Side-chain swaps in a nanobody against a response regulator receiver domain

The starting design was a nanobody (VHH) modelled against a response regulator receiver domain-containing protein from Pseudomonadaceae, of which the sequence here may be just one domain. All structures and binding outcomes were computed, and none was measured. Residues are numbered sequentially along each chain, not by an antibody scheme.

Target sequence: MNKILLIDDDEDILVELQESMMLLGFVCRCASNAKLALIELDRNPDIALIISDLRMPDQSGLRLLQILNERYTEGHRIPIIITSGHADMDDVITLFRNGAADFLPKPIHYEHLVEQLKRFFPEHQMG

Starting nanobody: EVQLVESGGGVVQPGGSLRLSCVASRIDVRYSGMAWYRQTPGNQRDWLATIISSGGTFYADSVKGRFTVSRDNAKNTVYLQMNSLRPEDTALYYCRDVNYGYWGQGTLVTVSS

Predicted complex (target, then binder):
């Protein structure tokens, strides 16, 4: 079973997302900042998707994206979806320049989340 | 194993056009976004354009308005239409899947008079 890493400094958002993921049959790890996210990645080699907030106090989701884009080579990269409540088109272009797999504006609607998970895990039985 | 094969490169005069193709095997372009990069000798690969799985497209400032990325799901192929080519567009052009980071082998574009 593939794990999903959820990264957001808002604990309420993490709890809500984790509960939604569990109902869809996914195991999740959570991190409240980029440093903890990197520790989770080191400890959990079966993480297959990252969903990260763009803005965090210690490092942005953009900086995390850059670190992971450099860390993983061909075929070993983990897809990263960036979420944000406030992102303009220049922010979105920058995310894709740095290799983001997709962008999800907040609030994350359940139907949109399900559609994204189907794209990354087409063989997974939801719900 | 995933394979990405670029084609369509060649020699063209300034102001000319070329269409590059990237045919994917064992990865579905509907579910993995695709990006185009180019590289000149001694330099890093420069990002040019991305088409995401939902169909949205994004471009670097240097090519916006001249290059268009598109996708044919039935052929599992992504295209880069390059118009108004300039000598500085001379480079080795690569496609890359956005999810997992596989690279193609590249196709050479030369723009010279």
């Amino acid at each position: 079973m593939n794990k999903i890493l959820l990264i957001d400094d808002d604990e309420d958002i993490l709890v809500e997302l984790q509960e939604s993921m569990m109902l869809l049959g996914f195991v999740c790890r959570c991190a409240s900042n980029a440093k903890l996210a990197l520790i989770e990645l080191d400890r959990n080699p079966d993480i297959a998707l990252i969903i990260s907030d763009l803005r965090m106090p210690d490092q942005s989701g953009l900086r995390l994206l850059q670190i992971l884009n450099e860390r993983y080579t061909e075929g070993h990269r983990i897809p990263i979806i960036i979420t944000s409540g406030h992102a303009d088109m220049d922010d979105v272009i920058t995310l894709f320049r740095n290799g983001a797999a997709d962008f999800l504006p907040k609030p994350i609607h359940y139907e949109h989340l399900v559609e994204q998970l189907k794209r990354f895990f087409p063989e997974h039985q939801m719900g | 194993e995933v394979q990405l094969v670029e084609s369509g490169g060649g020699v063209v005069q300034p102001g000319g056009s070329l269409r590059l193709s990237c045919v994917a095997s064992r990865i579905d372009v509907r579910y993995s976004g695709m990006a185009w990069y180019r590289q000149t000798p001694g330099n890093q690969r420069d990002w040019l354009a991305t088409i995401i799985s939902s169909g949205g497209t994004f471009y670097a400032d240097s090519v916006k308005g001249r290059f268009t990325v598109s996708r044919d799901n039935a052929k599992n192929t992504v295209y880069l239409q390059m118009n108004s080519l300039r000598p500085e567009d001379t480079a080795l052009y690569y496609c890359r899947d956005v999810n997992y980071g596989y690279w193609g082998q590249g196709t050479l574009v030369t723009v010279s008079s």

The nanobody covered two helical patches and the neighbouring loops. Framework Trp47 lay against target Ile93, Phe96 and Arg97, and CDR2 residues Thr50, Ile52 and Phe58 gathered around the same Phe96. On the other helix, target Arg119 met Tyr31 of CDR1 and hydrogen-bonded to Ser53 of CDR2. CDR3 ran along the target loop from Glu74 to Pro79, where nanobody Val98 and Tyr100 made backbone hydrogen bonds to target Arg77 and Gly75, respectively.

Every swap below was made in the nanobody. Each variant was built on and compared with the baseline, meaning the best design up to that point.

1. Tyr100→Arg + Gly101→Pro lowered predicted affinity. In CDR3, Tyr100 had rested on target Pro79 while bonding to Gly75, and Gly101 had only grazed target Glu74, Gly75 and Arg77. The variant could not be placed reliably, so its contacts were unknown. Proline restricts the backbone and may have distorted the loop, but the two swaps could not be separated.

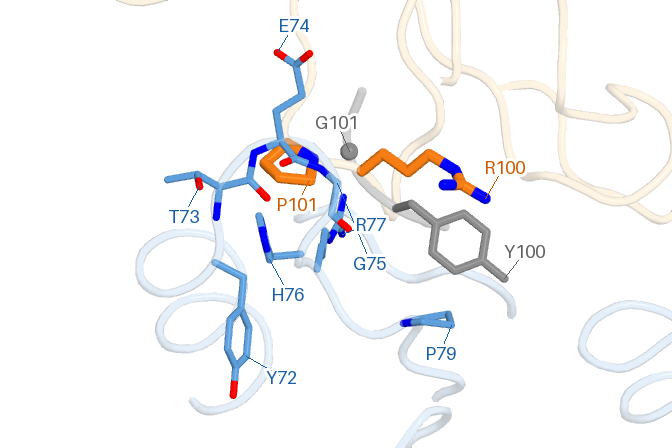
Tyr100→Arg + Gly101→Pro laid onto the earlier pose near target Gly75, Arg77 and Pro79, with old side chains gray, new ones orange and target residues blue. Each close-up shows one of several predicted models, with close polar atoms joined by dashes; some don't hold up in repeat predictions, and the text doesn't count them.

2. Asn99→Thr was predicted to be deleterious. This CDR3 asparagine had sat against target Pro79 and Phe120, and with threonine no dependable binding mode emerged. Threonine branches right next to the backbone, which may have suited the space or the loop's shape less well.

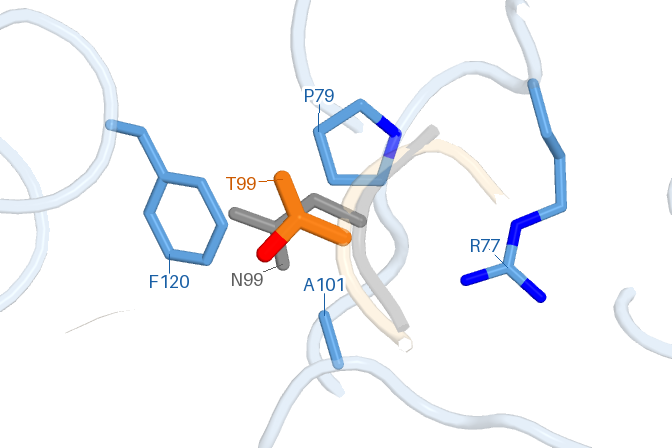
Asn99→Thr beside target Pro79 and Phe120.

3. Predicted affinity fell with Phe58→Gly + Tyr100→Arg. The CDR2 phenylalanine had covered target Met89, Val92 and Phe96, a hydrophobic patch that glycine has no side chain to fill. Arginine also replaced the ring that lay on target Pro79. The complex became uncertain, and either change could have been responsible.

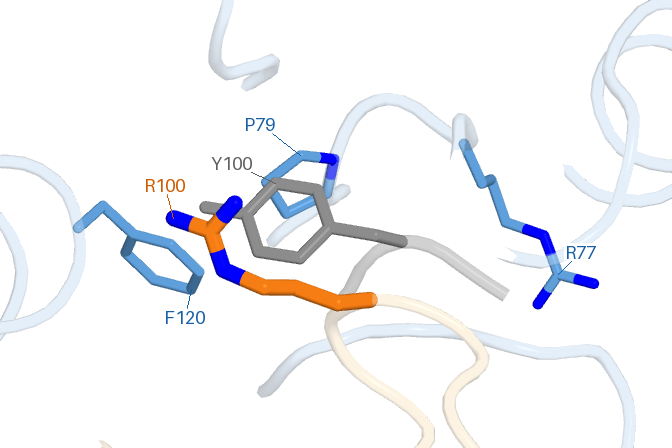
Tyr100→Arg with target Arg77, Pro79 and Phe120.

4. Phe58→Ala + Tyr100→Asn also reduced predicted affinity. Alanine offers only a methyl group to the patch around target Phe96, and asparagine is smaller and more polar than the tyrosine on target Pro79. Lost packing was a plausible cause, though there was no trustworthy pose to confirm it.

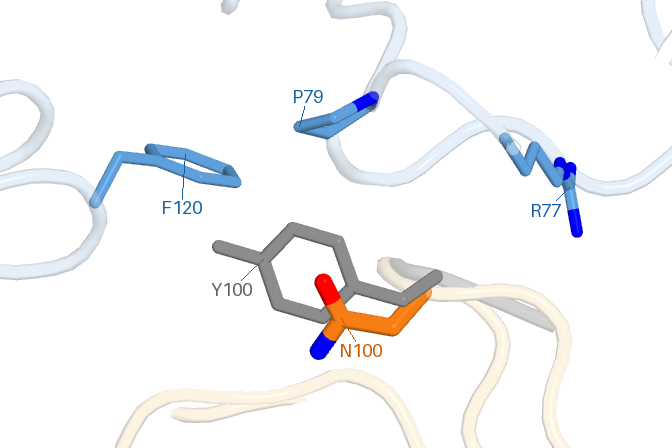
Tyr100→Asn superimposed on the earlier pose near target Arg77, Pro79 and Phe120.

5. Gly101→Lys + Tyr102→Leu was deleterious in the prediction. At the end of CDR3, Tyr102 had lain against target Glu74 and Gly75. Lysine might have paired with that glutamate, but the model did not settle on an arrangement. Losing either glycine's flexibility or tyrosine's flat ring could have mattered.

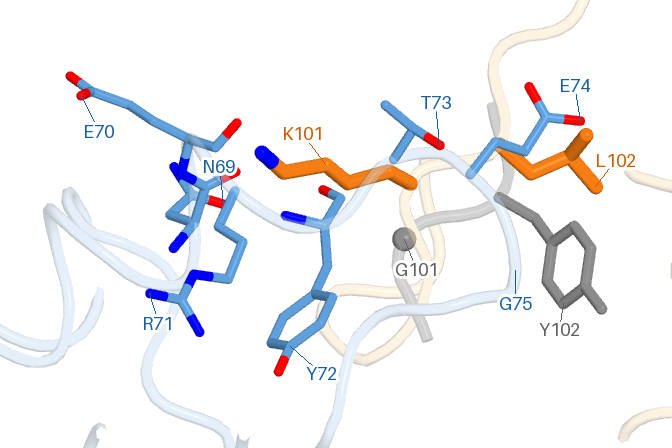
Gly101→Lys + Tyr102→Leu laid onto the earlier pose near target Thr73, Glu74 and Gly75.

6. With Phe58→Glu + Tyr100→Pro, predicted affinity dropped. Glutamate put a charge where phenylalanine had met the hydrophobic patch. Proline lacks a backbone NH and could have disturbed the main-chain pairing with target Gly75. Both explanations remained inferences, since the variant's position was unresolved.

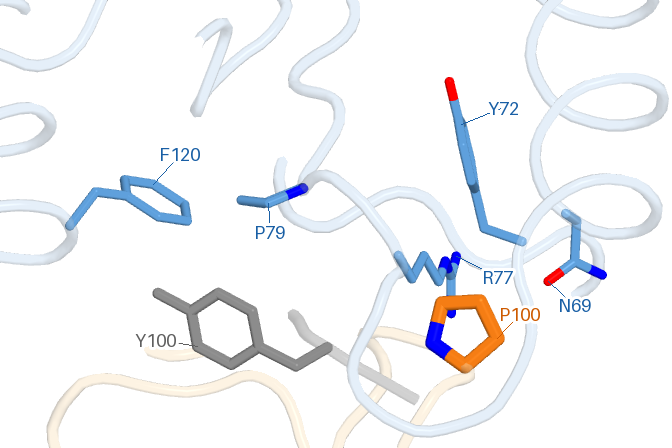
Tyr100→Pro overlaid on the earlier pose near target Arg77, Pro79 and Phe120.

7. Arg96→Leu lowered predicted affinity. This CDR3 arginine had stood close to target Arg77, so removing its charge might have relieved repulsion. Instead the complex lost its well-defined arrangement. The contacts did not explain this, although the arginine may have supported the nanobody's own loop.

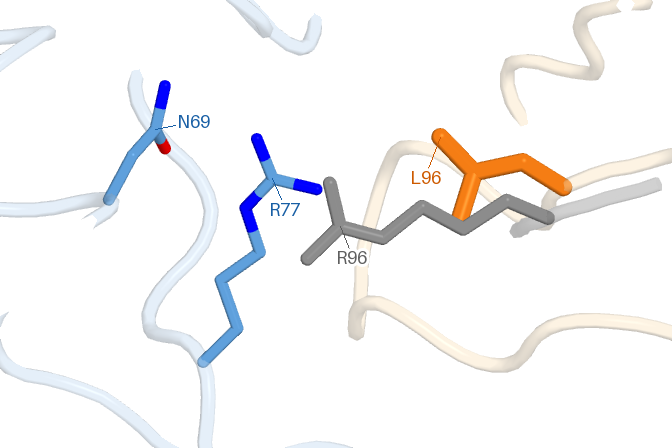
Arg96→Leu with target Asn69 and Arg77.

8. Tyr100→Phe was predicted to be deleterious. The swap removed only a hydroxyl, yet no reliable pose remained. Tyrosine's bond to target Gly75 had used the backbone, and phenylalanine kept a ring for Pro79, so the old contacts gave no clear reason. A polar tip may have been useful here.

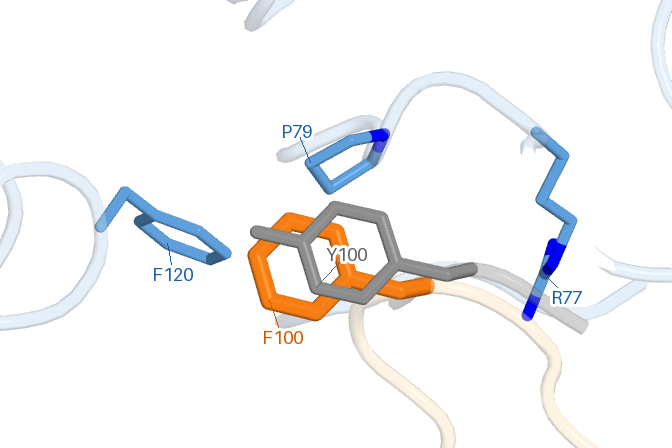
Tyr100→Phe beside target Arg77, Pro79 and Phe120.

9. Predicted affinity declined with Asn99→Gly. Glycine removed the side chain that had touched target Pro79 and Phe120, and the placement became doubtful. Together with the threonine variant, this suggested that asparagine's particular size and shape suited the position.

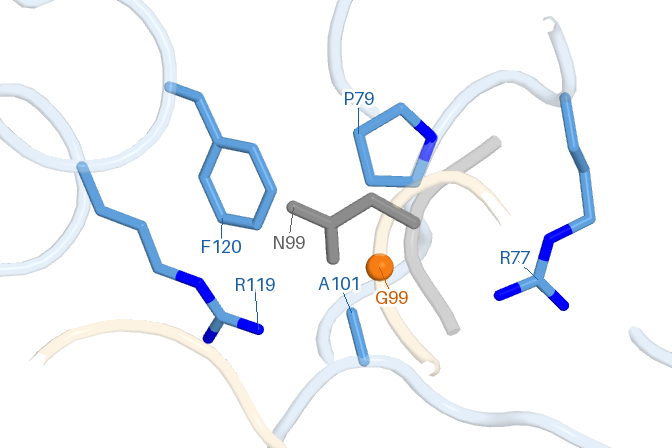
Asn99→Gly near target Pro79, Arg119 and Phe120.

10. Phe58→Tyr + Gly101→Lys came out deleterious in the model. Tyrosine preserved the ring facing target Val92 and Phe96, while lysine added bulk and charge beside the target's Glu74 to Arg77 stretch. No convincing complex formed. Lysine was the more drastic change, but neither swap was tested alone.

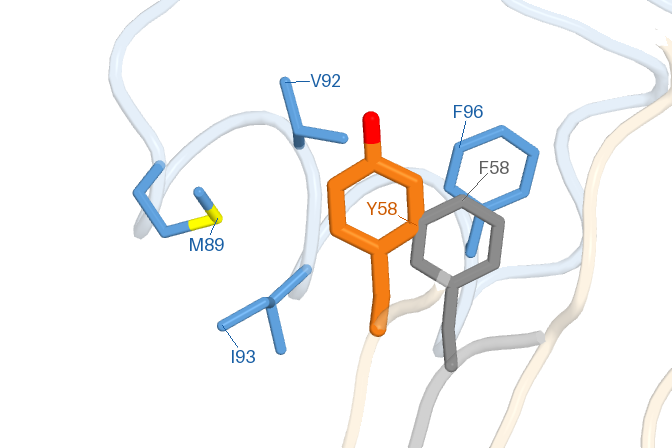
Phe58→Tyr with target Met89, Val92, Ile93 and Phe96.

11. Tyr31→Gln + Tyr100→Asn decreased predicted affinity. Two rings gave way to amides, one in CDR1 against target Arg119 and one in CDR3 against target Pro79. An aromatic face can pack well along arginine, and glutamine may have been a poor substitute, but the new contacts could not be established.

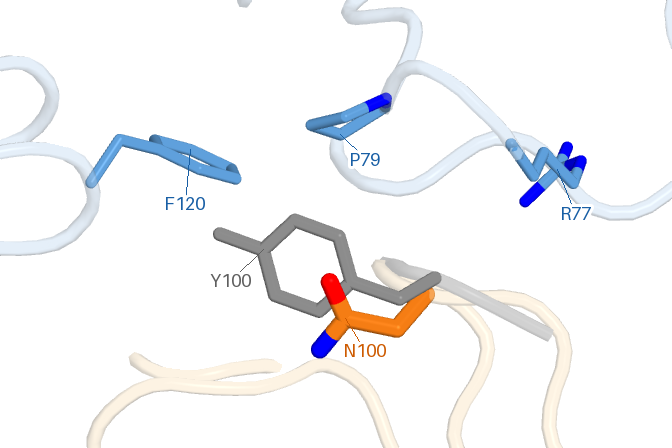
Tyr100→Asn near target Arg77, Pro79 and Phe120.

12. Gly33→Ala + Ser53→Tyr raised predicted affinity. In CDR1, Gly33 had made no steady contact, whereas alanine reached target Ala101. Tyr53 packed against target Arg119 in place of serine's hydrogen bond, and nanobody Tyr31 gained a backbone hydrogen bond to that arginine. In CDR3, Val98 shifted from target Ala101 to target Gly99, and Asn99 lost touch with target Phe120. The new methyl may have filled a small gap, though the gain belonged to the pair. This variant became the baseline.

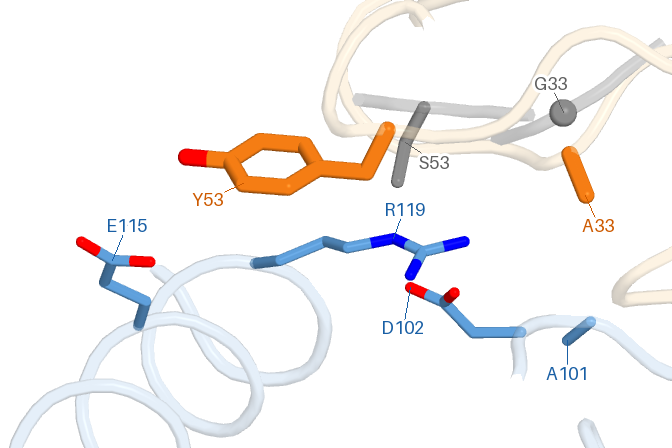
Ser53→Tyr + Gly33→Ala with target Ala101, Asp102, Glu115 and Arg119.

13. Ala33→Gly + Tyr100→Asn caused a large fall in predicted affinity. It removed both the methyl on target Ala101 and the ring on target Pro79, leaving the binding mode undetermined. Asparagine at 100 had now appeared in three losing variants, always with another swap, so the cost of reverting Ala33 stayed unknown.

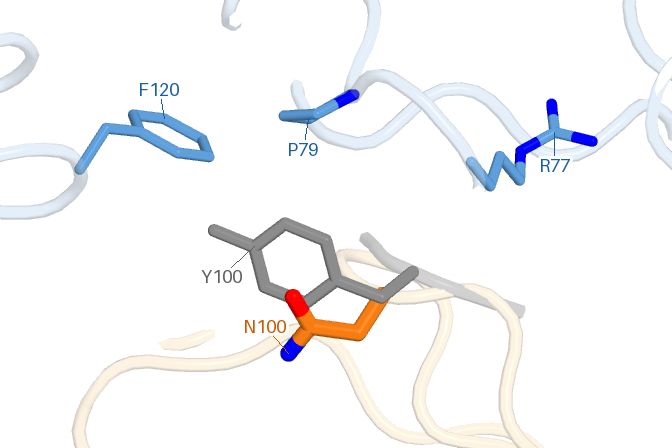
Tyr100→Asn shown with target Arg77, Pro79 and Phe120.

14. Predicted affinity rose sharply with Tyr53→Ser + Phe58→Tyr. The restored serine touched target Arg119 and made a backbone hydrogen bond to it, while Tyr58 kept phenylalanine's contacts with target Val92 and Phe96. Nanobody Tyr31 lost its bond to Arg119 but reached target Pro122, and Asn99 regained target Phe120. The smaller residue at 53 may have let the loops settle better; the new hydroxyl at 58 had no evident partner. Neither swap was isolated, and both were carried into the new baseline along with Ala33.

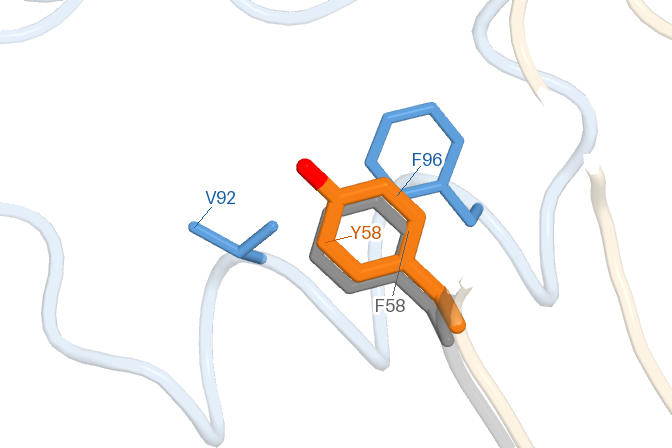
Phe58→Tyr beside target Val92 and Phe96.

15. Arg96→Gly + Gly101→Ala was predicted to be strongly deleterious. The arginine near target Arg77 was removed, and a methyl was added where glycine had skimmed the target loop. The variant had no credible pose. Both positions had fared poorly before, consistent with a role in shaping CDR3.

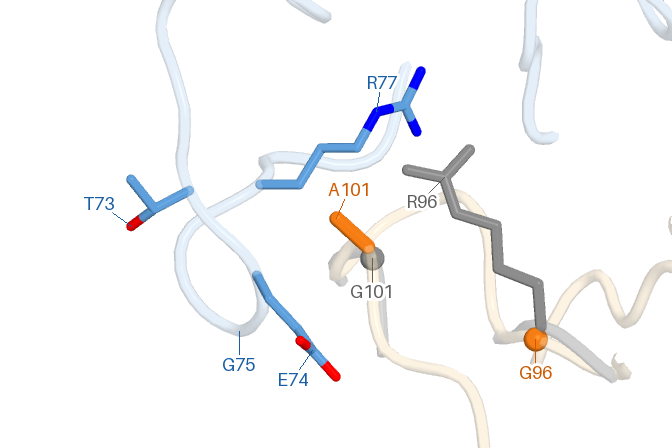
Gly101→Ala + Arg96→Gly laid onto the earlier pose near target Glu74, Gly75 and Arg77.

16. Ala33→Asn + Tyr100→Asp sent predicted affinity steeply down. Asparagine may have been too large or polar for the contact with target Ala101. Aspartate replaced the ring on target Pro79 with a short acid, and the nearby target Arg77 evidently offered no rescue. With the pose uncertain, neither swap could be singled out.

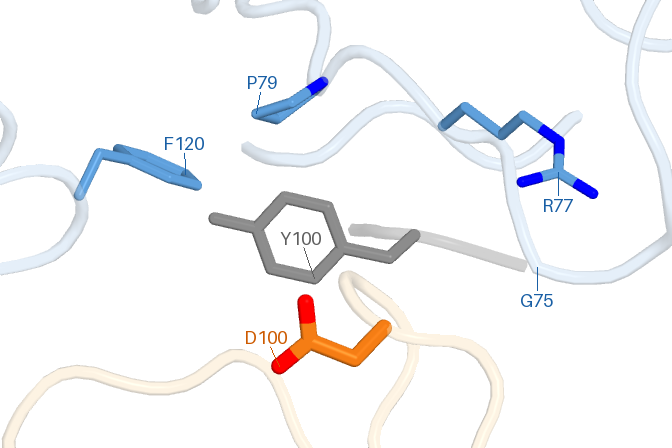
Tyr100→Asp with target Gly75, Arg77, Pro79 and Phe120.

17. Asp28→Asn + Gly56→Ser lowered predicted affinity greatly. Neither position, in CDR1 and CDR2 respectively, touched the target steadily before or after. The only contact lost was between nanobody Asn99 and target Phe120. That did little to explain so large a drop, which may have reflected an indirect change in loop shape.

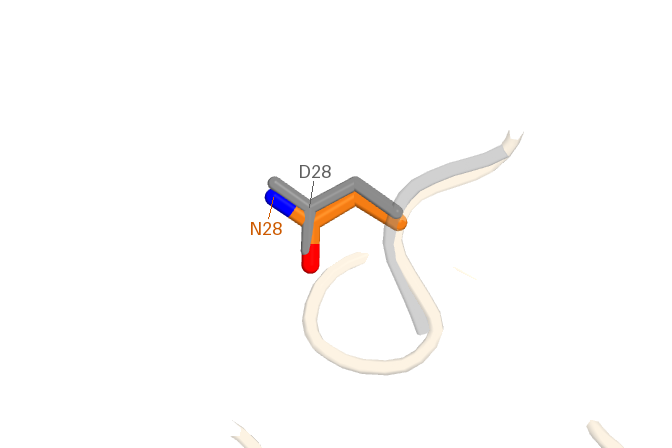
Asp28→Asn, with no target residue close enough to draw.

18. Tyr100→Lys was predicted to be beneficial. Lysine gave up the packing on target Pro79 but lay against target Gly75, kept the backbone-to-backbone hydrogen bond to it, and added another to target Arg77. The gain probably came from better main-chain pairing, as no salt bridge appeared. A ring was therefore dispensable in this baseline. Arginine had lost earlier, but only alongside other swaps in the starting design. Lys100 joined the baseline.

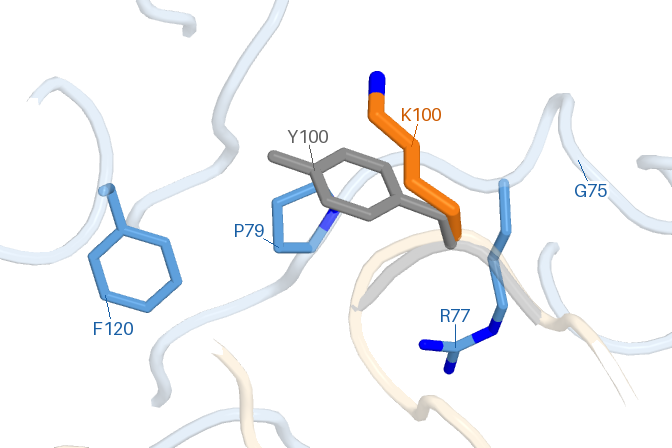
Tyr100→Lys with target Gly75, Arg77, Pro79 and Phe120.

19. Ser32→Asn + Gly56→Ser was predicted to be about neutral. Neither the CDR1 nor the CDR2 position made steady target contact in either form, although nanobody Tyr58 picked up target Met89. Serine at 56 was tolerated here, which cast suspicion on Asp28→Asn in variant 17, though the baselines differed. The swaps were not kept.

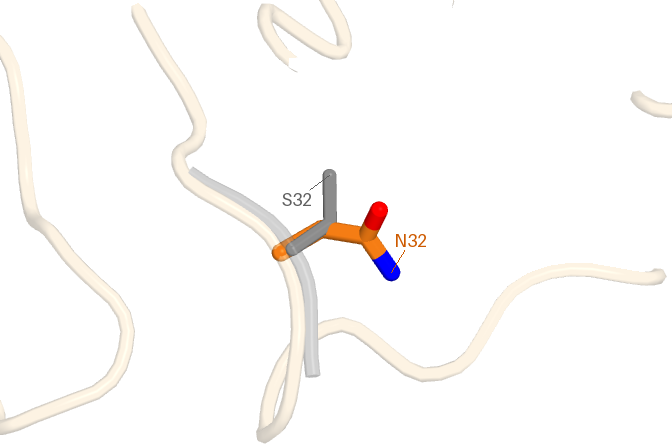
Ser32→Asn, with no target residue near enough to show.

The best design overall was variant 18, which differed from the start by Gly33→Ala + Phe58→Tyr + Tyr100→Lys. Its predicted affinity was far higher, and its interface was modelled with confidence. Framework Trp103 also touched target Glu74 and made a backbone hydrogen bond to it.

Final nanobody: EVQLVESGGGVVQPGGSLRLSCVASRIDVRYSAMAWYRQTPGNQRDWLATIISSGGTYYADSVKGRFTVSRDNAKNTVYLQMNSLRPEDTALYYCRDVNKGYWGQGTLVTVSS

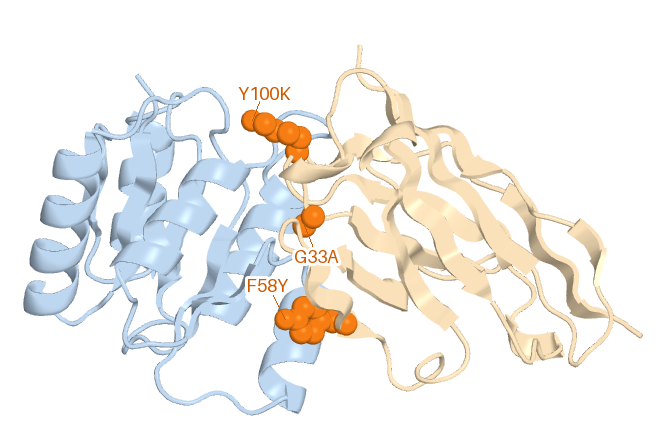
The whole final complex, with the target pale blue, the nanobody pale orange and the side chains that differ from the start as orange spheres.

Against this target, the predictions favored three areas of contact. The first was hydrophobic cover over target Val92, Ile93 and Phe96, supplied by nanobody Trp47, Thr50, Ile52 and an aromatic at 58, with a small alanine at 33 meeting target Ala101 nearby. The second was target Arg119, held between nanobody Tyr31 and a compact, hydrogen-bonding Ser53. The third was the target loop from Glu74 to Pro79, which took backbone hydrogen bonds from nanobody Val98, Lys100 and Trp103, flanked by Asn99 on target Pro79 and Phe120 and by Tyr102 on target Glu74 and Gly75. At 100, the long, flexible lysine did best.

The predictions argued against replacing nanobody Asn99, placing phenylalanine at 100, or removing Arg96 merely because it sat near a like charge. On weaker evidence from paired swaps, they also disfavored small or acidic residues at 58, short polar residues or proline at 100, any side chain at 101, and changing Asp28 despite its lack of target contact.